Biochemist: One side chain stands out at this site: a lone tyrosine on a helix, the only aromatic among leucines, isoleucines and charged residues. The target is a putative nucleotidyltransferase from Gloeocapsa sp. PCC 73106, and the binder is a 79-residue minibinder built mainly from two long helices.

Target sequence: MLSLLDVSAQEITLFCKQWKIRELSLFGSILRDDFTPKSDIDFLVSFQPDAQWSLLDLIKMEYQLQEILKRKIDLVVKETIENSDNWIRKQSILKNTKIIYGEGSSNSIGYC
Starting binder sequence: SSEEEELRKLFSELAAAIEELQRELEEVVAEARRNGSAEAREKVRRKKEMFRRLAEMARRKFRKFLRRFLRNGFLRRAR

Predicted starting complex, target first:
């Protein structure tokens, strides 16, 4: 599954630039052993400060990523998780991510 | 309250998304009437799919919002 992201890296990079994405990360089952062919690919996204995206824009982003990856996509805005009242879910998600695009990493991870 | 403001904001965002998507669908449908190509019909199908996805996203967000209200006892404290 992660090799699919490597094959699509240029398309994902263009997608991120188009939508003013600051950081795009994987989370959820794709990083665990319980990922299945039926699983959505869960992305955690943050945007440049000047981005003003509506709910419809988020749906367009999901649709576009689905066309690139040929998998069902669930795109979650990082601030929504950071503001969550569910401390267990918040820690589980934010501690278990893999950055695939962006400059928010404190180590040298290969970006798209 | 801040909870009421969040709900009002969500309704406003949903209404705006519906209006924009309706306008986009009307434009694509009008083009399909002028140009009966398979490409034009496919664009109509894609826009209708976006309506379905918007509805699904909206239902998920409303359910999350209601569960938060129920957990915080908002409905239980209303006598």
């Amino acid at each position: 599954m992660l090799s699919l992201l490597d094959v699509s890296a240029q398309e994902i990079t263009l997608f991120c630039k188009q939508w003013k994405i600051r950081e795009l990360s994987l989370f959820g089952s794709i990083l665990r052993d319980d990922f299945t062919p039926k699983s959505d690919i869960d992305f955690l996204v943050s945007f440049q400060p000047d981005a003003q995206w509506s709910l419809l824009d988020l749906i367009k982003m999901e649709y576009q990523l689905q066309e690139i990856l040929k998998r069902k996509i669930d795109l979650v805005v990082k601030e929504t998780i950071e503001n969550s009242d569910n401390w267990i879910r918040k820690q589980s998600i934010l501690k278990n991510t893999k950055i695939i695009y962006g400059e928010g990493s404190s180590n040298s991870i290969g970006y798209c | 309250s801040s909870e009421e403001e969040e709900l009002r904001k969500l309704f406003s965002e949903l209404a705006a998304a519906i209006e924009e998507l309706q306008r986009e669908l009307e434009e694509v449908v009008a083009e399909a009437r002028r140009n009966g190509s398979a490409e034009a019909r496919e664009k109509v199908r894609r826009k209708k799919e976006m309506f379905r996805r918007l509805a699904e996203m909206a239902r998920r967000k409303f359910r999350k919002f209601l569960r938060r209200f129920l957990r915080n006892g908002f409905l239980r404290r209303a006598r």

The tyrosine is Tyr63 of the target. What do we know about how the binder meets it?

Structural biologist: Very little at first, because the model cannot place the starting binder reliably. Every structure and every binding effect we discuss is a prediction; nothing has been measured. The starting binder is our first baseline.

Biochemist: Take E24Q on the binder's first helix, with M50R and R53Q on its second. Does this mutant represent an improvement in binding to the target?

Structural biologist: No, a predicted regression, so the baseline stays. Neither the old nor the new side chains have a reliably placed contact, so the contacts can't explain it. Charge shifts at all three positions, and the model can't say which shift matters.

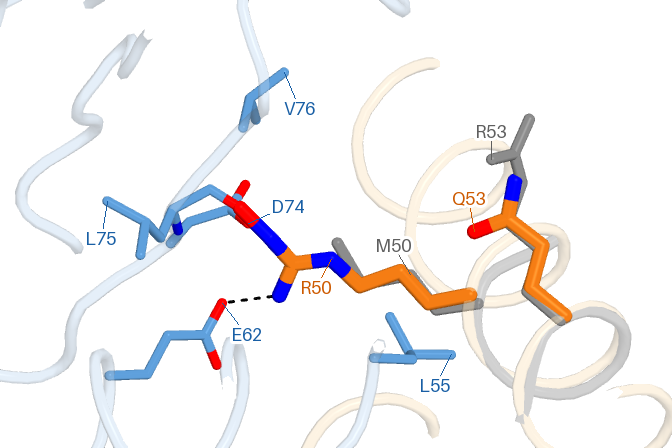
Close-up of M50R and R53Q, with the old side chains in gray, the new ones in orange and target residues Leu55, Glu62, Asp74, Leu75 and Val76 in blue. Here and below, any dashes link polar atoms that lie close in one sampled model; the text counts only contacts that most of the models share.

Biochemist: Now three mutations on the first helix: E20I, L21F and E24Y. If we introduced them, should we expect the binder to improve?

Structural biologist: No, a decline is predicted, and the baseline is kept. The pose remains uncertain before and after. Two acidic side chains disappear, which may cost some attraction to a basic residue such as the target's Lys60, but L21F changes too, so the cause isn't isolated.

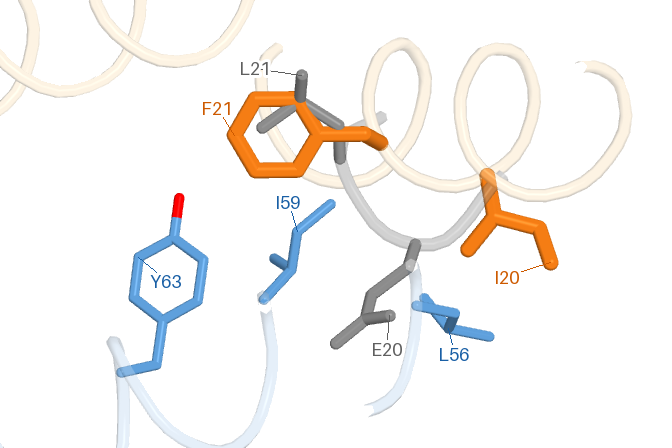
Close-up of E20I and L21F near target residues Leu56, Ile59 and Tyr63.

Biochemist: State whether E20L and L21F on the first helix, combined with L54Y on the second, are favourable or unfavourable for binding.

Structural biologist: Unfavourable together, by prediction; none of them is carried forward. There are no dependable contacts to compare. The mutant swaps an acid for a greasy side chain and adds two aromatic rings, and the extra bulk may be hard to accommodate.

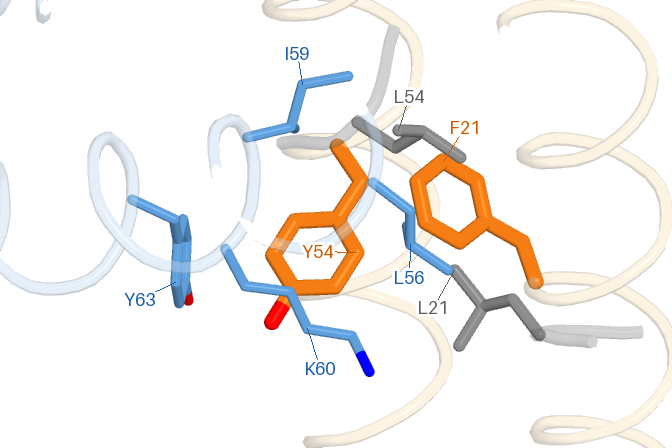
Close-up of L21F and L54Y near target residues Leu56, Ile59, Lys60 and Tyr63.

Biochemist: Let's isolate position 21. How does L21W alter the way the binder recognises the target?

Structural biologist: Recognition is predicted to worsen, and Leu21 stays in the baseline. This is a single mutation, so the loss belongs to it. The contacts are too uncertain to show why; tryptophan is hydrophobic like leucine but far larger, so size is a reasonable suspect.

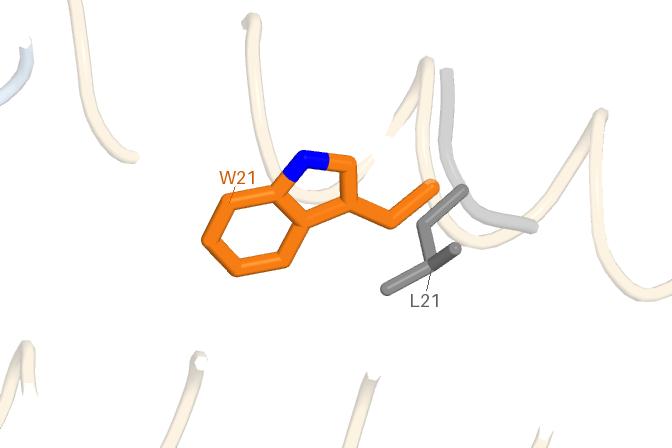
Close-up of L21W, with no target residue close enough to be drawn.

Biochemist: Methionine is much closer to leucine in size. In the computational model, does L21M tighten or loosen the complex with the target?

Structural biologist: It loosens the modelled complex, so the baseline is unchanged. Again the contacts offer no explanation. Methionine is hydrophobic but unbranched and more flexible, which suggests that greasiness alone isn't enough here.

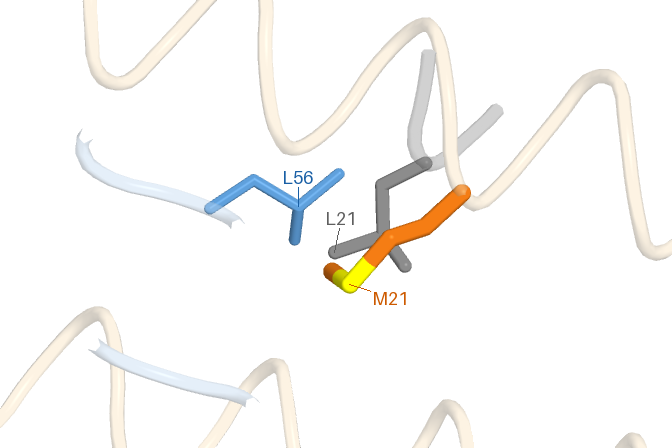
Close-up of L21M near target residue Leu56.

Biochemist: Consider E24Q on the first helix with R53K and L54N on the second. Does this mutant represent an improvement in binding to the target?

Structural biologist: No, a predicted regression; the baseline keeps Glu24, Arg53 and Leu54. No side chain here has a trustworthy contact before or after. R53K preserves positive charge, whereas E24Q removes a negative one and L54N replaces a hydrophobic side chain with a small polar one. Any of these could contribute.

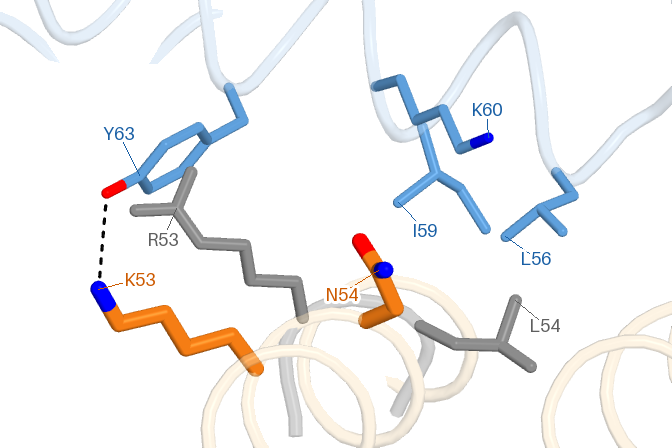
Close-up of R53K and L54N near target residues Leu56, Ile59, Lys60 and Tyr63.

Biochemist: Next, L21V on the first helix, with R46M and R60H on the second. If we introduced them, should we expect the binder to improve?

Structural biologist: No, expect a decline, according to the model, and the baseline stands. The poses are too unsure to assign contacts. Losing arginines may weaken attraction to the target's acidic residues, but L21V also trims a hydrophobic side chain, so the blame can't be divided.

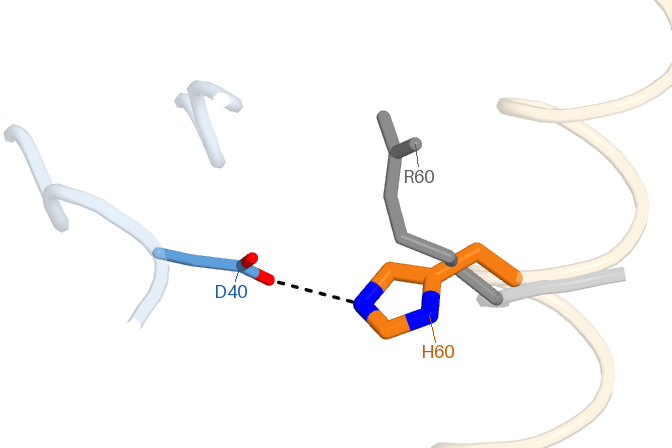
Close-up of R60H near target residue Asp40.

Biochemist: State whether A17I and L21Q on the first helix, with M57L on the second, are favourable or unfavourable.

Structural biologist: Unfavourable as a set, the model predicts, so nothing is adopted. Contacts can't be compared with confidence. L21Q puts a polar amide where a hydrophobic side chain was, a plausible cost, though A17I and M57L change the shape as well.

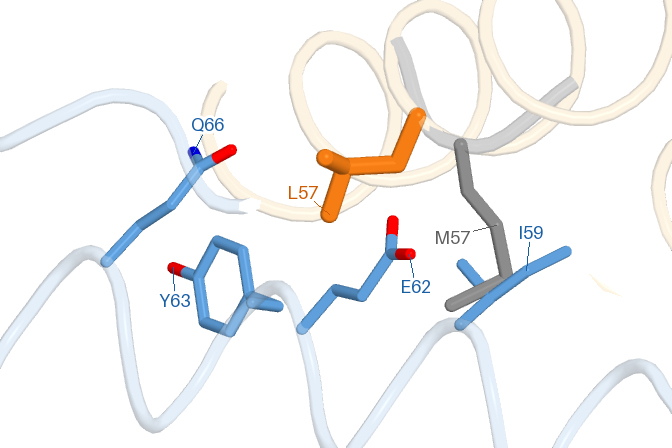
Close-up of M57L near target residues Ile59, Glu62, Tyr63 and Gln66.

Biochemist: Back to one position on the first helix. How does L21Y alter the way the binder recognises the target?

Structural biologist: Recognition worsens in the prediction, and Leu21 remains. The pose is unresolved, but tryptophan, methionine and tyrosine have now each been tried alone here, and each is predicted to be worse. That suggests leucine's own size and shape suit this position.

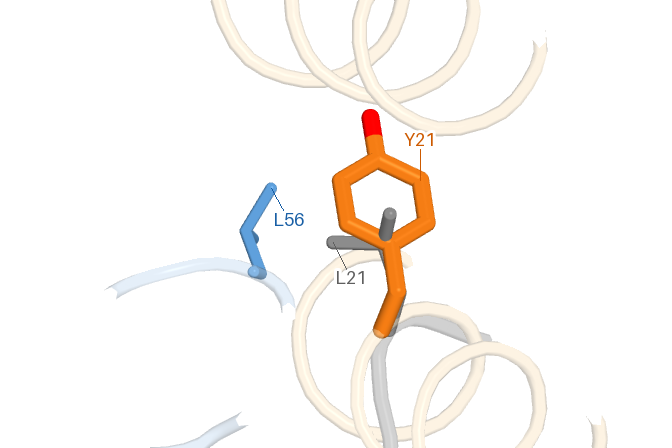
Close-up of L21Y near target residue Leu56.

Biochemist: E20D, also on the first helix, is subtler: same charge, one carbon shorter. Does it tighten or loosen the modelled complex?

Structural biologist: It loosens it, by prediction, and Glu20 stays in the baseline. No reliable contact explains the loss. Since the charge is kept, the side chain's length is the likelier issue.

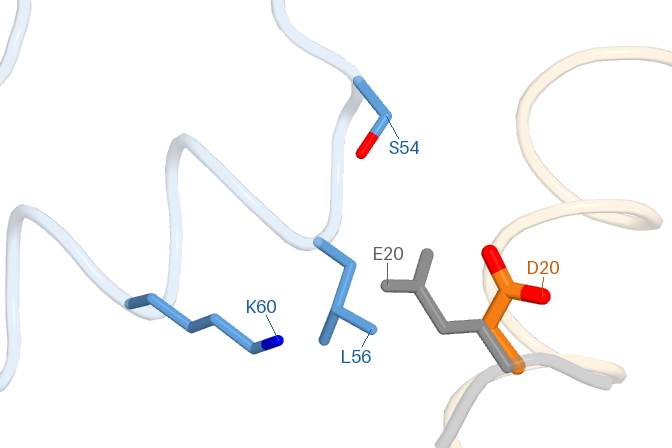
Close-up of E20D near target residues Ser54, Leu56 and Lys60.

Biochemist: Does the mutant with A17L and L21V on the first helix, plus N72D near the end of the second, represent an improvement?

Structural biologist: No, a regression is predicted, and the baseline is retained. None of the three has a dependable contact in either model. One side chain grows, one shrinks and one gains negative charge, so the result condemns none of them individually.

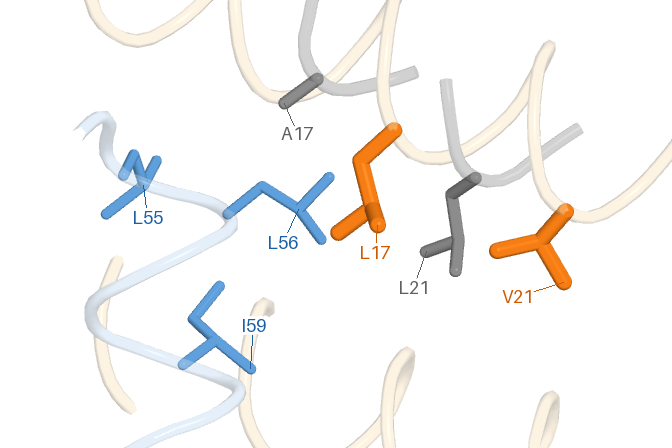
Close-up of A17L and L21V near target residues Leu55, Leu56 and Ile59.

Biochemist: Three on the second helix: E49Y, L54F and N72D. Should we expect the binder to improve?

Structural biologist: No, a decline is expected from the model, and the baseline carries on as before. The contacts are silent once more. Two new aromatic rings may be too bulky, but N72D came along too, so that's only a guess.

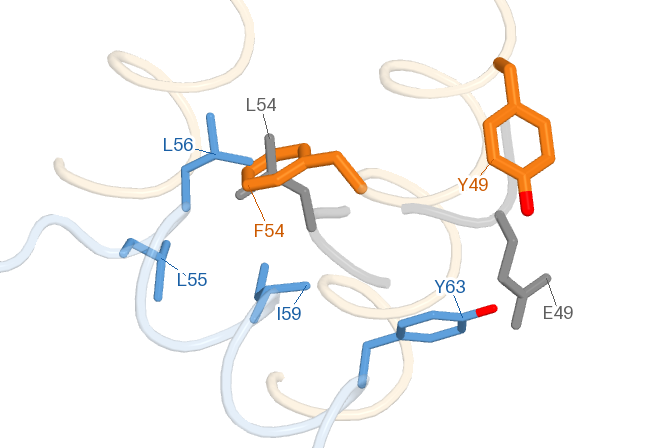
Close-up of E49Y and L54F near target residues Leu55, Leu56, Ile59 and Tyr63.

Biochemist: State whether L54Q alone, mid-way along the second helix, is favourable or unfavourable for binding.

Structural biologist: Favourable: binding is predicted to improve, and Gln54 joins the baseline. Leu54 had no reliably placed contact; Gln54 sits against the target's Ile59 and Tyr63 in a pose the model now trusts. Glutamine perhaps suits a partly polar surface, having both an amide and a short hydrocarbon stretch.

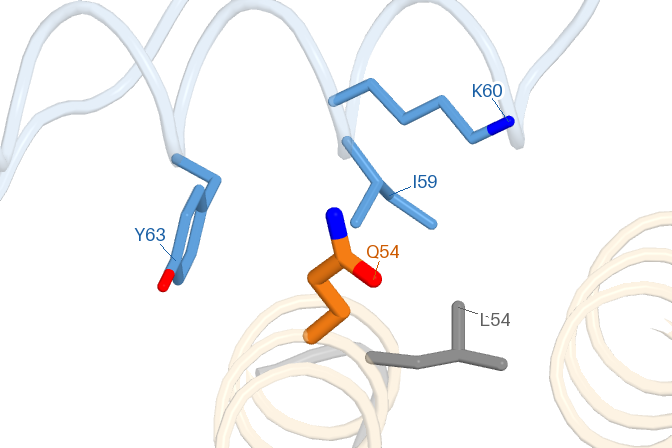
Close-up of L54Q near target residues Ile59, Lys60 and Tyr63.

Biochemist: On that new baseline, try R60K, R68W and N72D, all on the second helix. How do they alter recognition of the target?

Structural biologist: Recognition improves in the prediction, and all three mutations are carried forward. Arg60 had lain against the target's Lys72, a like charge; Lys60 instead forms a salt bridge with Asp40, although the binder's Lys64 loses its own bridge to that residue. Arg68 had crowded the target's Arg89, while Trp68 covers Thr80, Ile81, Ser84 and Arg89. Residue 72 goes from grazing Asn86 to light contact with Ser84, Asp85, Asn86 and Arg89.

Elsewhere, Leu14 meets Leu55 and Leu75 meets Asn86, but the binder's Arg71 now sits near Arg89. Relief of like-charge repulsion probably helps, though the three contributions can't be separated.

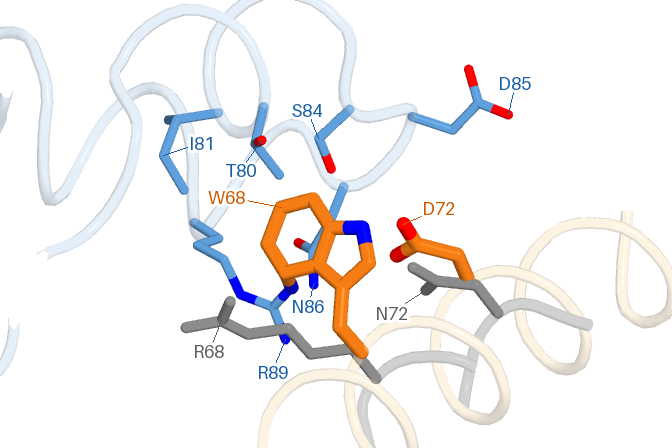
Close-up of R68W and N72D near target residues Thr80, Ile81, Ser84, Asp85, Asn86 and Arg89.

Biochemist: Now E13N on the first helix, with M50A and L75Q on the second. Does this mutant tighten or loosen the complex?

Structural biologist: It loosens the modelled complex by a large margin, so all three are dropped. Met50 had rested on the target's Tyr63; Ala50 makes no lasting contact. Leu75's contact with Asn86 fades to a light touch with glutamine. Asn13 actually gains firmer contact with Leu55, and Lys64 regains its salt bridge with Asp40, yet neither makes up the difference. Lost hydrophobic contact is the likely cause, without proof of which mutation costs most.

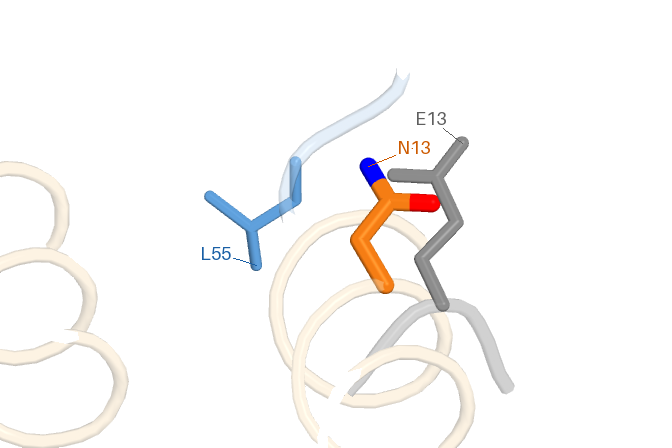
Close-up of E13N near target residue Leu55.

Biochemist: Does R71E, near the end of the second helix, represent an improvement in binding to the target?

Structural biologist: Yes, a large predicted improvement, and Glu71 enters the baseline. Arg71 had been close to the target's Arg89, positive against positive; Glu71 forms a salt bridge with it. The binder loses Lys61's contact with Glu62 and Arg76's salt bridge with Asp85, but the gain outweighs them. As a single mutation, it gives a clear inference: opposite charge suits Arg89.

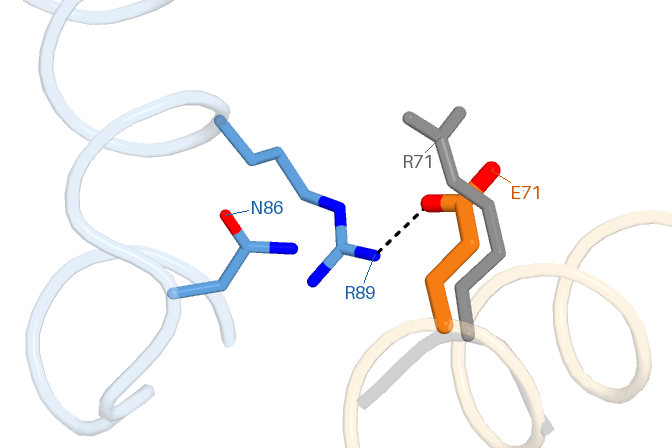
Close-up of R71E near target residues Asn86 and Arg89.

Biochemist: If we introduced S12A on the first helix, with F65L and F74A on the second, should we expect the binder to improve?

Structural biologist: Yes, improvement is predicted, and all three are kept. The contacts hardly explain it. Positions 12 and 74 have no steady target contact before or after, and Phe65's light touch on Leu55 vanishes with leucine. Asp72 gains a hydrogen bond to Ser84, while Ala17 loses its contact with Leu55. The benefit may arise within the binder itself, but that is conjecture.

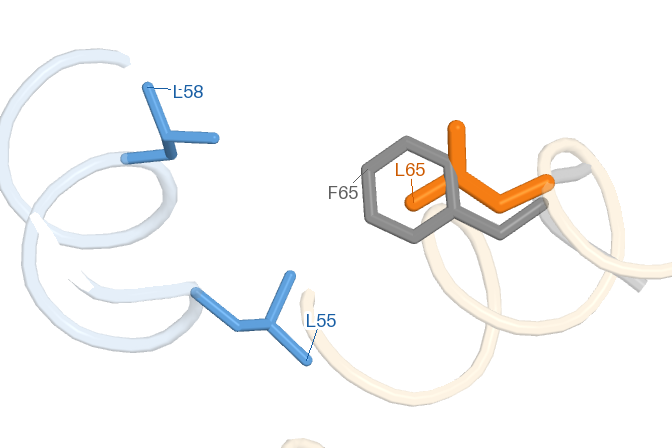
Close-up of F65L near target residues Leu55 and Leu58.

Biochemist: So which design is the overall best?

Structural biologist: This last mutant, predicted to be far better than the starting binder and placed confidently on the target. It combines S12A, L54Q, R60K, F65L, R68W, R71E, N72D and F74A.

Final binder sequence: SSEEEELRKLFAELAAAIEELQRELEEVVAEARRNGSAEAREKVRRKKEMFRRQAEMARKKFRKLLRWFLEDGALRRAR

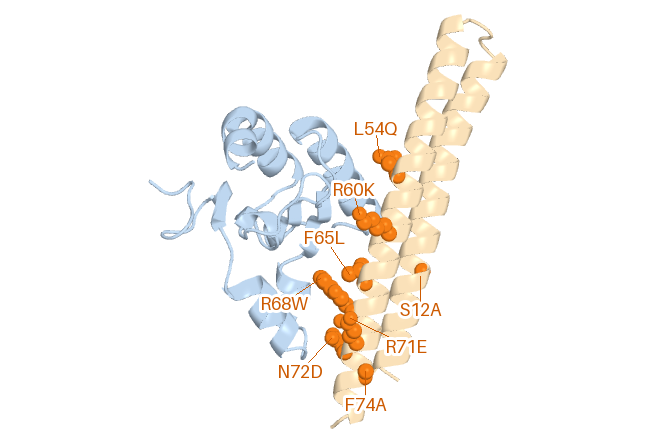
The whole final complex, with the target in pale blue, the binder in pale orange and the side chains that differ from the start as orange spheres.

Biochemist: What, then, does this target want from a binder?

Structural biologist: The predictions favor three kinds of surface. On the first helix, they favor small or medium side chains against Leu55 and Leu56: Leu14, Ala17 and especially Leu21, where all three single replacements were worse. Glu20 also rests on Leu56, and even aspartate was worse there. Glu24 pairs with the target's Lys60; its replacements lost, but always in company.

In the middle of the second helix, Met50, Arg53, Gln54 and Met57 surround Tyr63. Gln54 is supported by a single mutation; keeping Met50 and Met57 is a more tentative lesson. Arg53 also bridges to Glu67. Nearby, positive side chains suit the acidic patch: Lys60 pairs with Asp40, Lys61 with Glu62 and Asp74, and Lys64 with Asp74. Lys61 and Lys64 were never varied.

Toward the end of that helix, Trp68 covers Val76, Ile81 and Arg89, while Glu71 and Asp72 both bridge to Arg89. Glu71 has the clearest support; Trp68 and Asp72 arrived together, and N72D also featured in two losing sets. Leu75 adds contact with Asn86.

What to avoid, on these predictions, is positive charge facing Arg89, substitutes for Leu21, and, more cautiously, trimming the hydrophobic contacts at Tyr63 and Asn86.